The binder, a nanobody, covers a patch of strands and neighboring loops on an Inhibitor I9 domain-containing protein from Agaricomycetes.

Target: MSTQSTACIVVFKDHATQDQIDRYAEQINGGGGAVTARYDSVLKGFAATLTASQLQSFQGDDIIQYIEPDQVITIAPPGSDVQ

Starting nanobody: QVQLQESGGGLVQAGGSLRLSCAASGRTFNIIIIGWFRQAPGKEREFVATVPVSSGRTVYADFVKGRFTLSRDNAKNMVYLQMNSLKPEDTAVYYCGALVREYYGTEYTFNDYWGQGTQVTVSS

Backbone model:
Amino acid sequence: MSTQSTACIVVFKDHATQDQIDRYAEQINGGGGAVTARYDSVLKGFAATLTASQLQSFQGDDIIQYIEPDQVITIAPPGSDVQ
Amino acid sequence: QVQLQESGGGLVQAGGSLRLSCAASGRTFNIIIIGWFRQAPGKEREFVATVPVSSGRTVYADFVKGRFTLSRDNAKNMVYLQMNSLKPEDTAVYYCGALVREYYGTEYTFNDYWGQGTQVTVSS
């Protein structure tokens, strides 16, 4: 399990309300992650950096359809491997 | 800019099949998620099948139940929806839709792009 944050695209199920989505965004911003962009037309959701704890917790939530890695953000010295 | 153009809709009897095509052009490398959506009269547009470009893992709406298959031809920037065992409830305008990341300097936003839609009508 990595302690690094991970850039992700979080997609919610069609029945998710805007209030529910907003509460997730607030939780992310307040808990060490960051919501970086929002979208609410093709699919409901947002782009965010998630901590490992947030990622594990959210993958189990019924209201979330899926979480897709957007980019792997590696905070390491130049020339280091991802791990 | 991304442009999406659907084709392949039409009238079909229940139990029949149709194959929808979506041609994507423009800045297609910025597409994050692409797929198919539908809107029946008096209803909101709903998700049918999508694929995140990075993972390639297709996701289907529950009502699909294995009847539809999304596929891609990356060399031609085409996305297809093979629709089998069609039911009257599948009657709708089908849209190709894409979520695109667009950069403004070091910041970015997500924008939606839609085709004009193709009518699918399933008669009993």

The patch includes target I9, Y39, Y66 and E68 on the strands, and D40 to L43 and D70 in loops. Numbering is sequential along each chain, not an antibody scheme. Nothing here is measured in a lab; every structure and outcome is a computed prediction.

## Design 1: Y103M

The predicted binding call for Y103M is essentially no change, so the starting nanobody remains the running best. Neither side chain at this CDR3 position holds a steady contact. The pose moves and binder S54 and S55 lose hydrogen bonds to target E68, at little apparent cost.

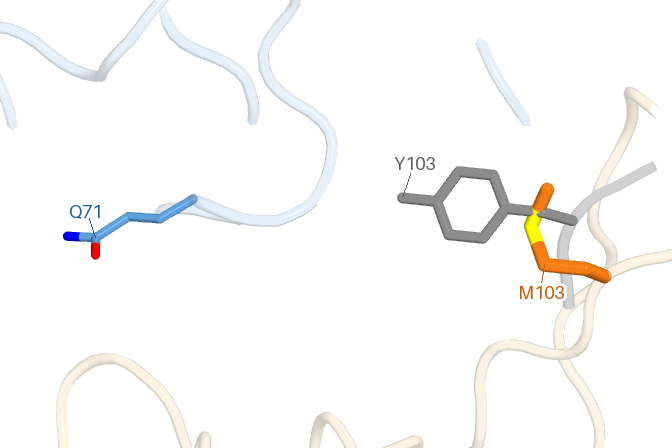
Y103M near target Q71, with the old side chain gray, the new one orange and target residues blue. Throughout, dashed lines are the polar contacts of just the one model drawn; the text follows the consensus of the predictions, so the two can differ.

## Design 2: P52N

P52N comes out neutral for predicted binding and is not kept. In CDR2, proline rests against target Y66 and E68, while asparagine hydrogen-bonds to E68. Binder R57 moves against both target residues, but S54 and S55 lose bonds to E68, which looks like an even trade.

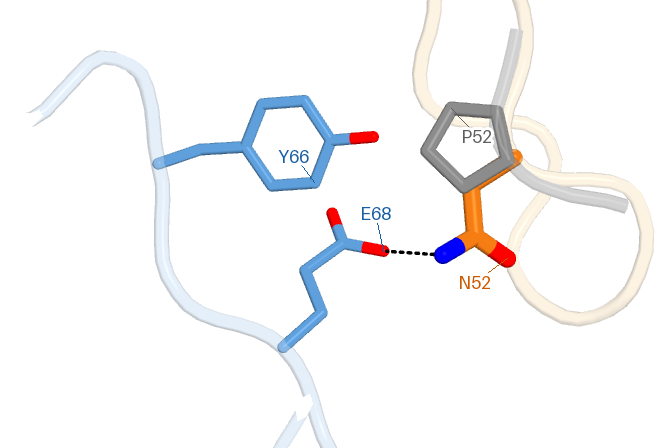
P52N with target Y66 and E68, the old binder overlaid on the new pose.

## Design 3: D112E

The modelled outcome for D112E is a gain, making it the running best. This CDR3 aspartate hydrogen-bonds to target S41 and touches V42. Glutamate, one methylene longer, lies against Y39, S41 and V42 and bonds to the backbone of V42 and L43. Backbone NH groups make good partners for a carboxylate, and reaching them probably outweighs the like charge of target D40 nearby.

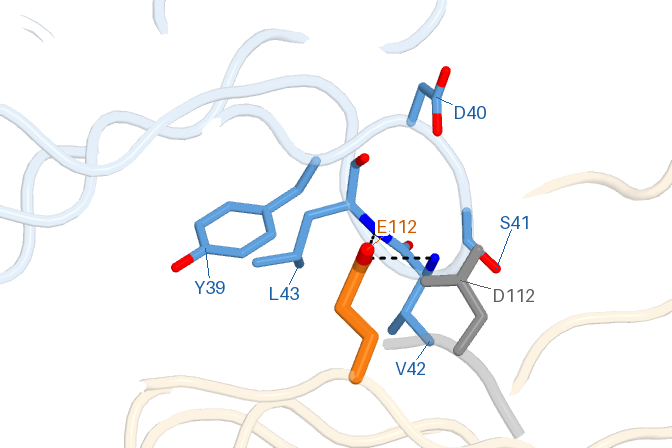
D112E with target Y39, D40, S41, V42 and L43.

## Design 4: P52N

Once P52N joins E112, expected affinity is lower, so proline stays. Contact with target Y66 gives way to a glancing touch on E68 and P69. Binder R57 gains a salt bridge to E68, but I33 also leaves Y66. This time asparagine makes no hydrogen bond, which may explain why the same mutation fares differently.

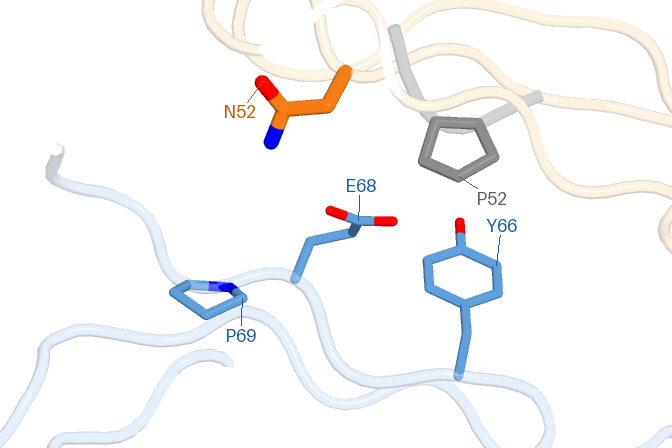
P52N with target Y66, E68 and P69.

## Design 5: N30G and T106D

The predicted call for N30G with T106D is a loss, and both are dropped. Neither position, in CDR1 and CDR3 respectively, has a steady contact before or after. The shifted pose brings binder E46 near the like-charged target D14 and costs S54 a bond to E68, but the cause is unclear.

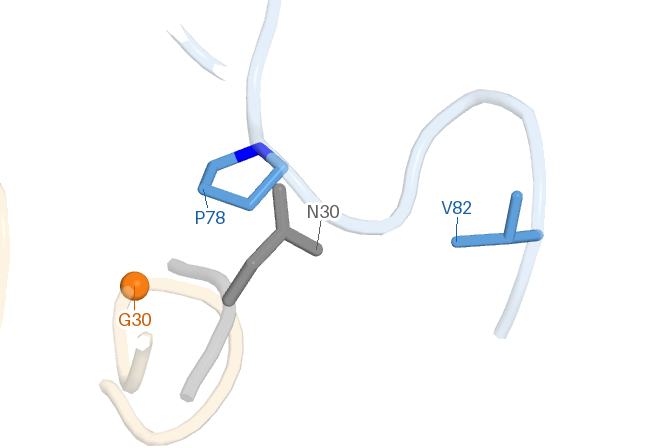
N30G with target P78 and V82.

## Design 6: L99H

L99H is computed to be strongly unfavorable and is discarded. The CDR3 leucine nestles against target I9, Y39 and L43, whereas the histidine version cannot be placed reliably on the target. A polar ring is probably a poor match for this greasy spot.

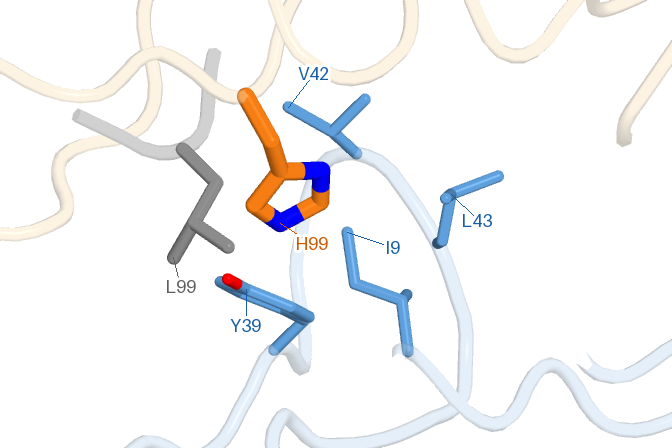
L99H with target I9, Y39, V42 and L43.

## Design 7: I34V

Against the running best, I34V is a predicted wash and is left out. Neither residue at this CDR1 position engages the target, although neighboring binder I33 picks up target I9.

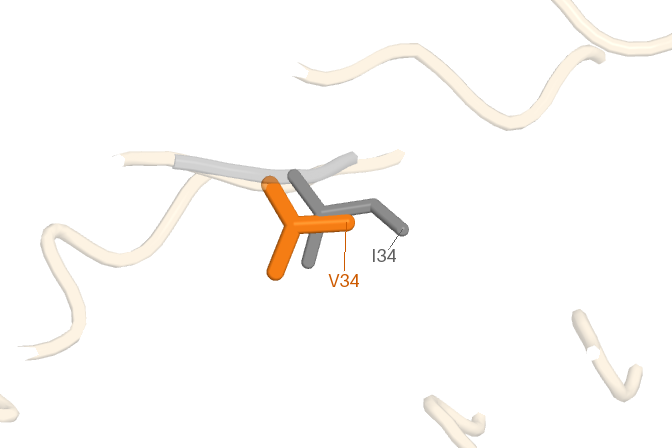
I34V, with no target residue close enough to draw.

## Design 8: E112L

With E112L in place, affinity is expected to fall, so glutamate stays. Leucine touches target D40 and L43 but cannot form the backbone hydrogen bonds, and binder W114 loses its hold on S41. Removing the charge beside D40 apparently does not repay the lost bonds.

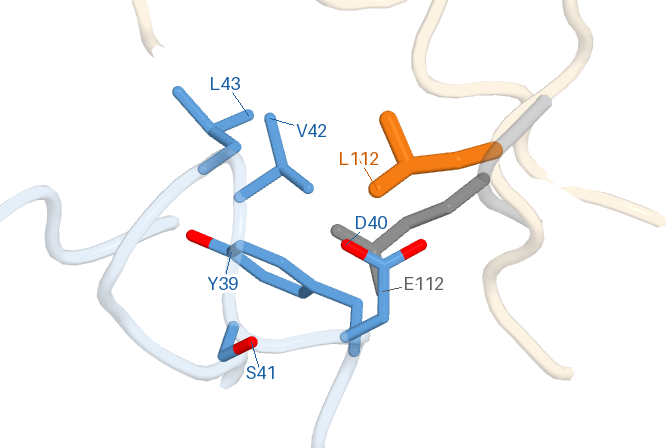
E112L with target Y39, D40, S41, V42 and L43.

## Design 9: F110D

The modelled call for F110D is a large gain, and it becomes the running best. The CDR3 phenylalanine lies against target I9, Y39 and D70. Aspartate keeps only Y39, but adds a hydrogen bond to it. As the pose adjusts, binder S55 regains its bonds to E68 and E112 reaches the D40 backbone. A small polar residue may let the loop seat better than the bulky ring does.

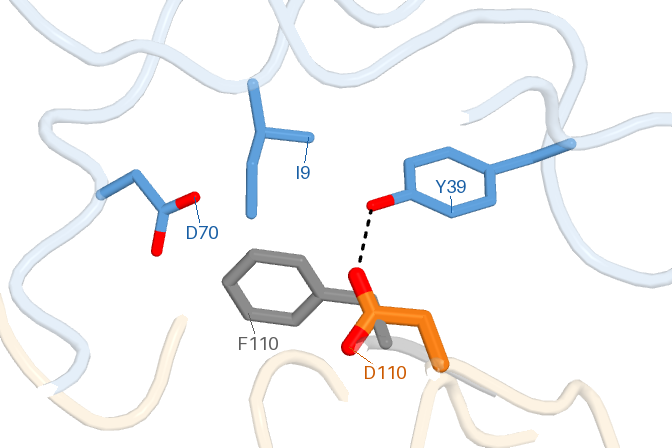
F110D with target I9, Y39 and D70.

## Design 10: V53W

V53W is neutral for computed binding and is not carried forward. Even tryptophan finds no lasting contact from this CDR2 position, and a new touch between binder I32 and target I9 makes little difference.

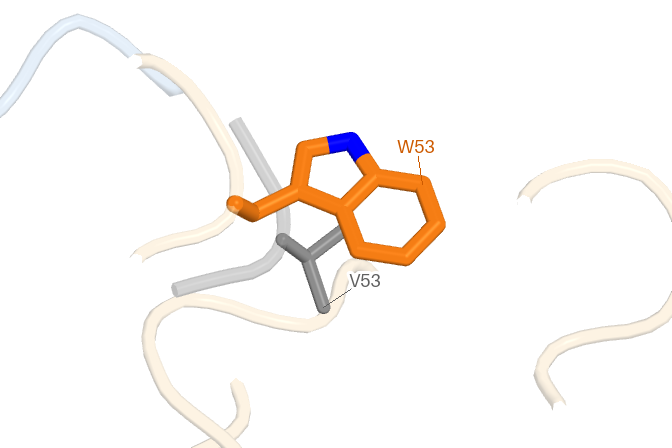
V53W, with no target residue within drawing range.

## Design 11: R101Y and E112M

The predicted outcome for R101Y with E112M is a heavy loss, so neither is kept. No dependable pose emerges. Tyrosine cannot reproduce the salt bridge from CDR3 R101 to target D70, and methionine cannot replace E112's bonds along the backbone from D40 to L43. Either loss could matter, and the pair does not separate them.

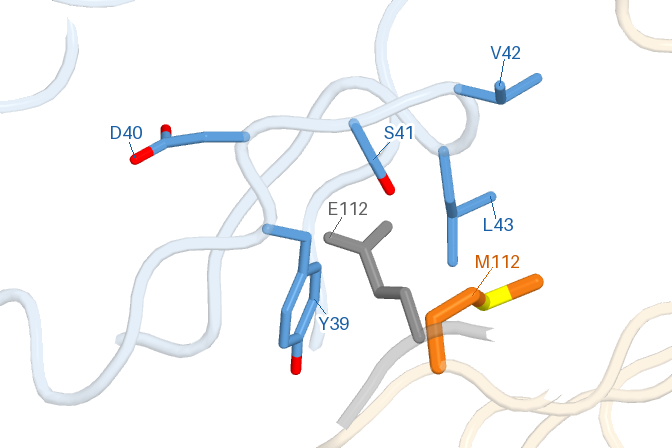
E112M with target Y39, D40, S41, V42 and L43.

## Design 12: T50I and L99F

Once T50I and L99F go in, modelled affinity is far lower, and the running best stands. At CDR2 position 50, a hydrogen bond to target Y66 becomes a nonpolar contact with L43. Phenylalanine touches Y39 and L43 as leucine does, but the pose moves and binder I33 loses L43 and Y66. The missing hydroxyl, the added bulk or both could be responsible.

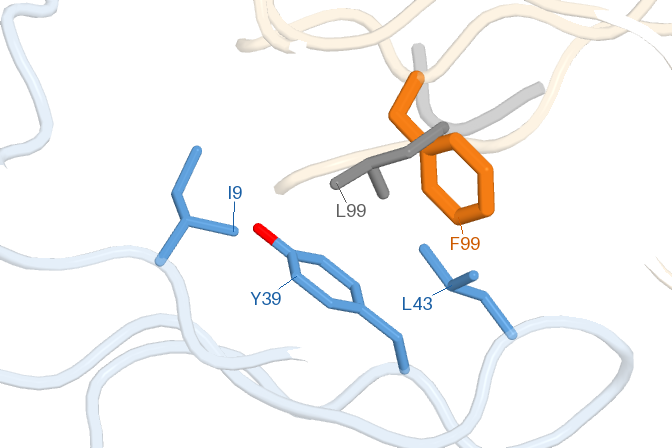
L99F with target I9, Y39 and L43.

## Design 13: T106D

The predicted call for T106D alone is no real change, and it is not adopted. Neither residue holds a target contact, and binder Y108 slips off target V72 without evident penalty.

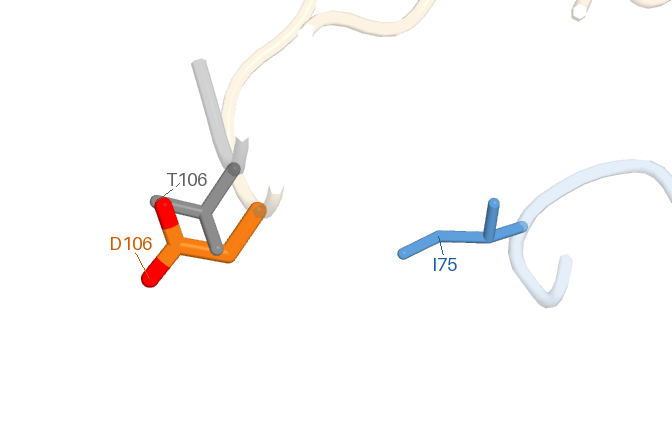
T106D with target I75.

## Design 14: Y103I

Y103I also rates as neutral in the prediction, so tyrosine stays. It only grazes target V72 and I75, while isoleucine settles against I75 in a shifted pose. As with methionine earlier, this position seems tolerant.

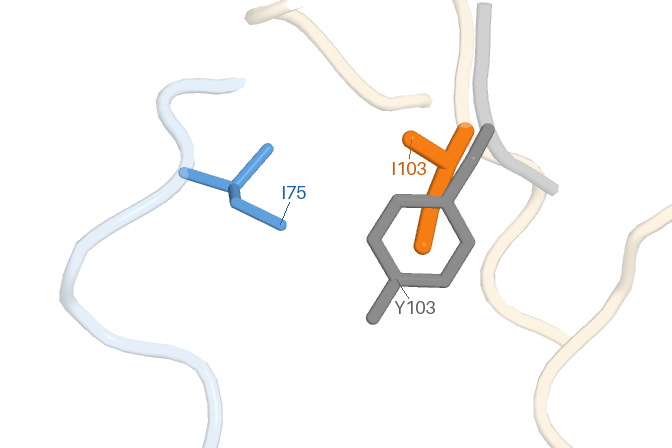
Y103I with target I75, the old binder overlaid on the new pose.

## Design 15: N30G and T106D

Against a running best that now carries D110, N30G with T106D is a predicted gain, and both are kept. Glycine gives up N30's packing and backbone hydrogen bond with target I75, and position 106 still has no steady partner, so the contacts do not explain it. Since T106D alone is neutral on this background, N30G seems to be needed, by itself or with D106. The same pair loses in design 5, so context matters.

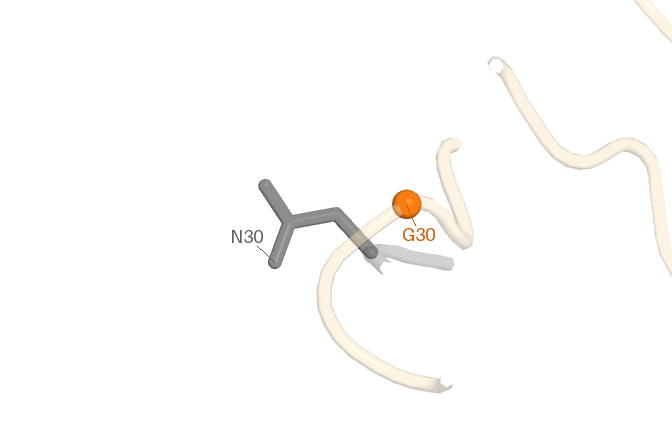
N30G, the old binder overlaid on the new pose, with no target residue near enough to draw.

## Design 16: S54N and D110S

With S54N and D110S, expected affinity drops, and neither is retained. CDR2 position 54 only brushes target E68 either way. Serine at 110 still touches target Y39 but loses the hydrogen bond. That is the likelier cause, though neither mutation is tested alone.

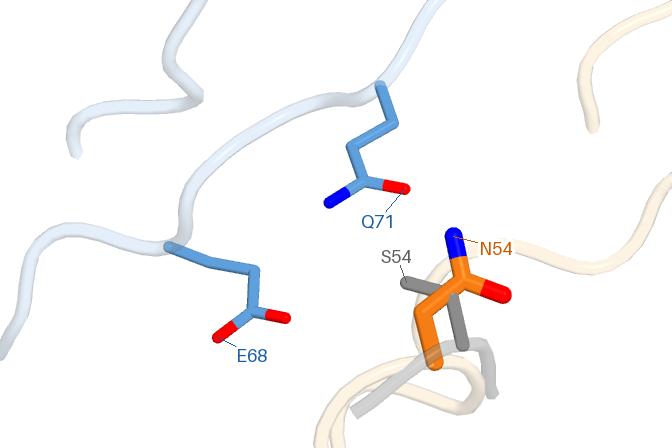
S54N with target E68 and Q71.

## What this target wants

The overall best is design 15, carrying N30G, T106D, F110D and D112E. It is predicted to bind far better than the start, with a confidently modelled interface.

Final nanobody: QVQLQESGGGLVQAGGSLRLSCAASGRTFGIIIIGWFRQAPGKEREFVATVPVSSGRTVYADFVKGRFTLSRDNAKNMVYLQMNSLKPEDTAVYYCGALVREYYGDEYTDNEYWGQGTQVTVSS

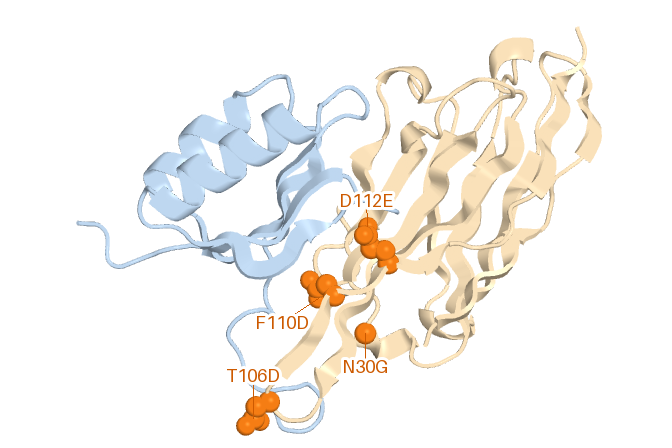
The final complex, with the target pale blue, the binder pale orange and side chains that differ from the start as orange spheres.

The predictions favor a CDR3 that surrounds target Y39 and grips the adjoining loop. Binder 112 does best as glutamate, long and polar enough to bond to the backbone from target D40 to L43. Binder 110 favors a small hydrogen-bonding partner for Y39, namely aspartate, and 99 favors leucine against Y39 and L43. Binder R101 supplies a positive charge for target D70, although its contribution is never isolated.

Around that core, the favored design covers target V42 with framework F37 and W114, and I9 with I33. In CDR2, T50 hydrogen-bonds to target Y66, while P52 and S55 meet E68.

The predictions argue against nonpolar residues at binder 112, phenylalanine at 110 and histidine at 99, and against pairing T50I with L99F. Single changes at 34, 53, 103 and 106 do little. Mutations at 52, or at 30 and 106 together, depend on the background and need rechecking whenever the interface changes.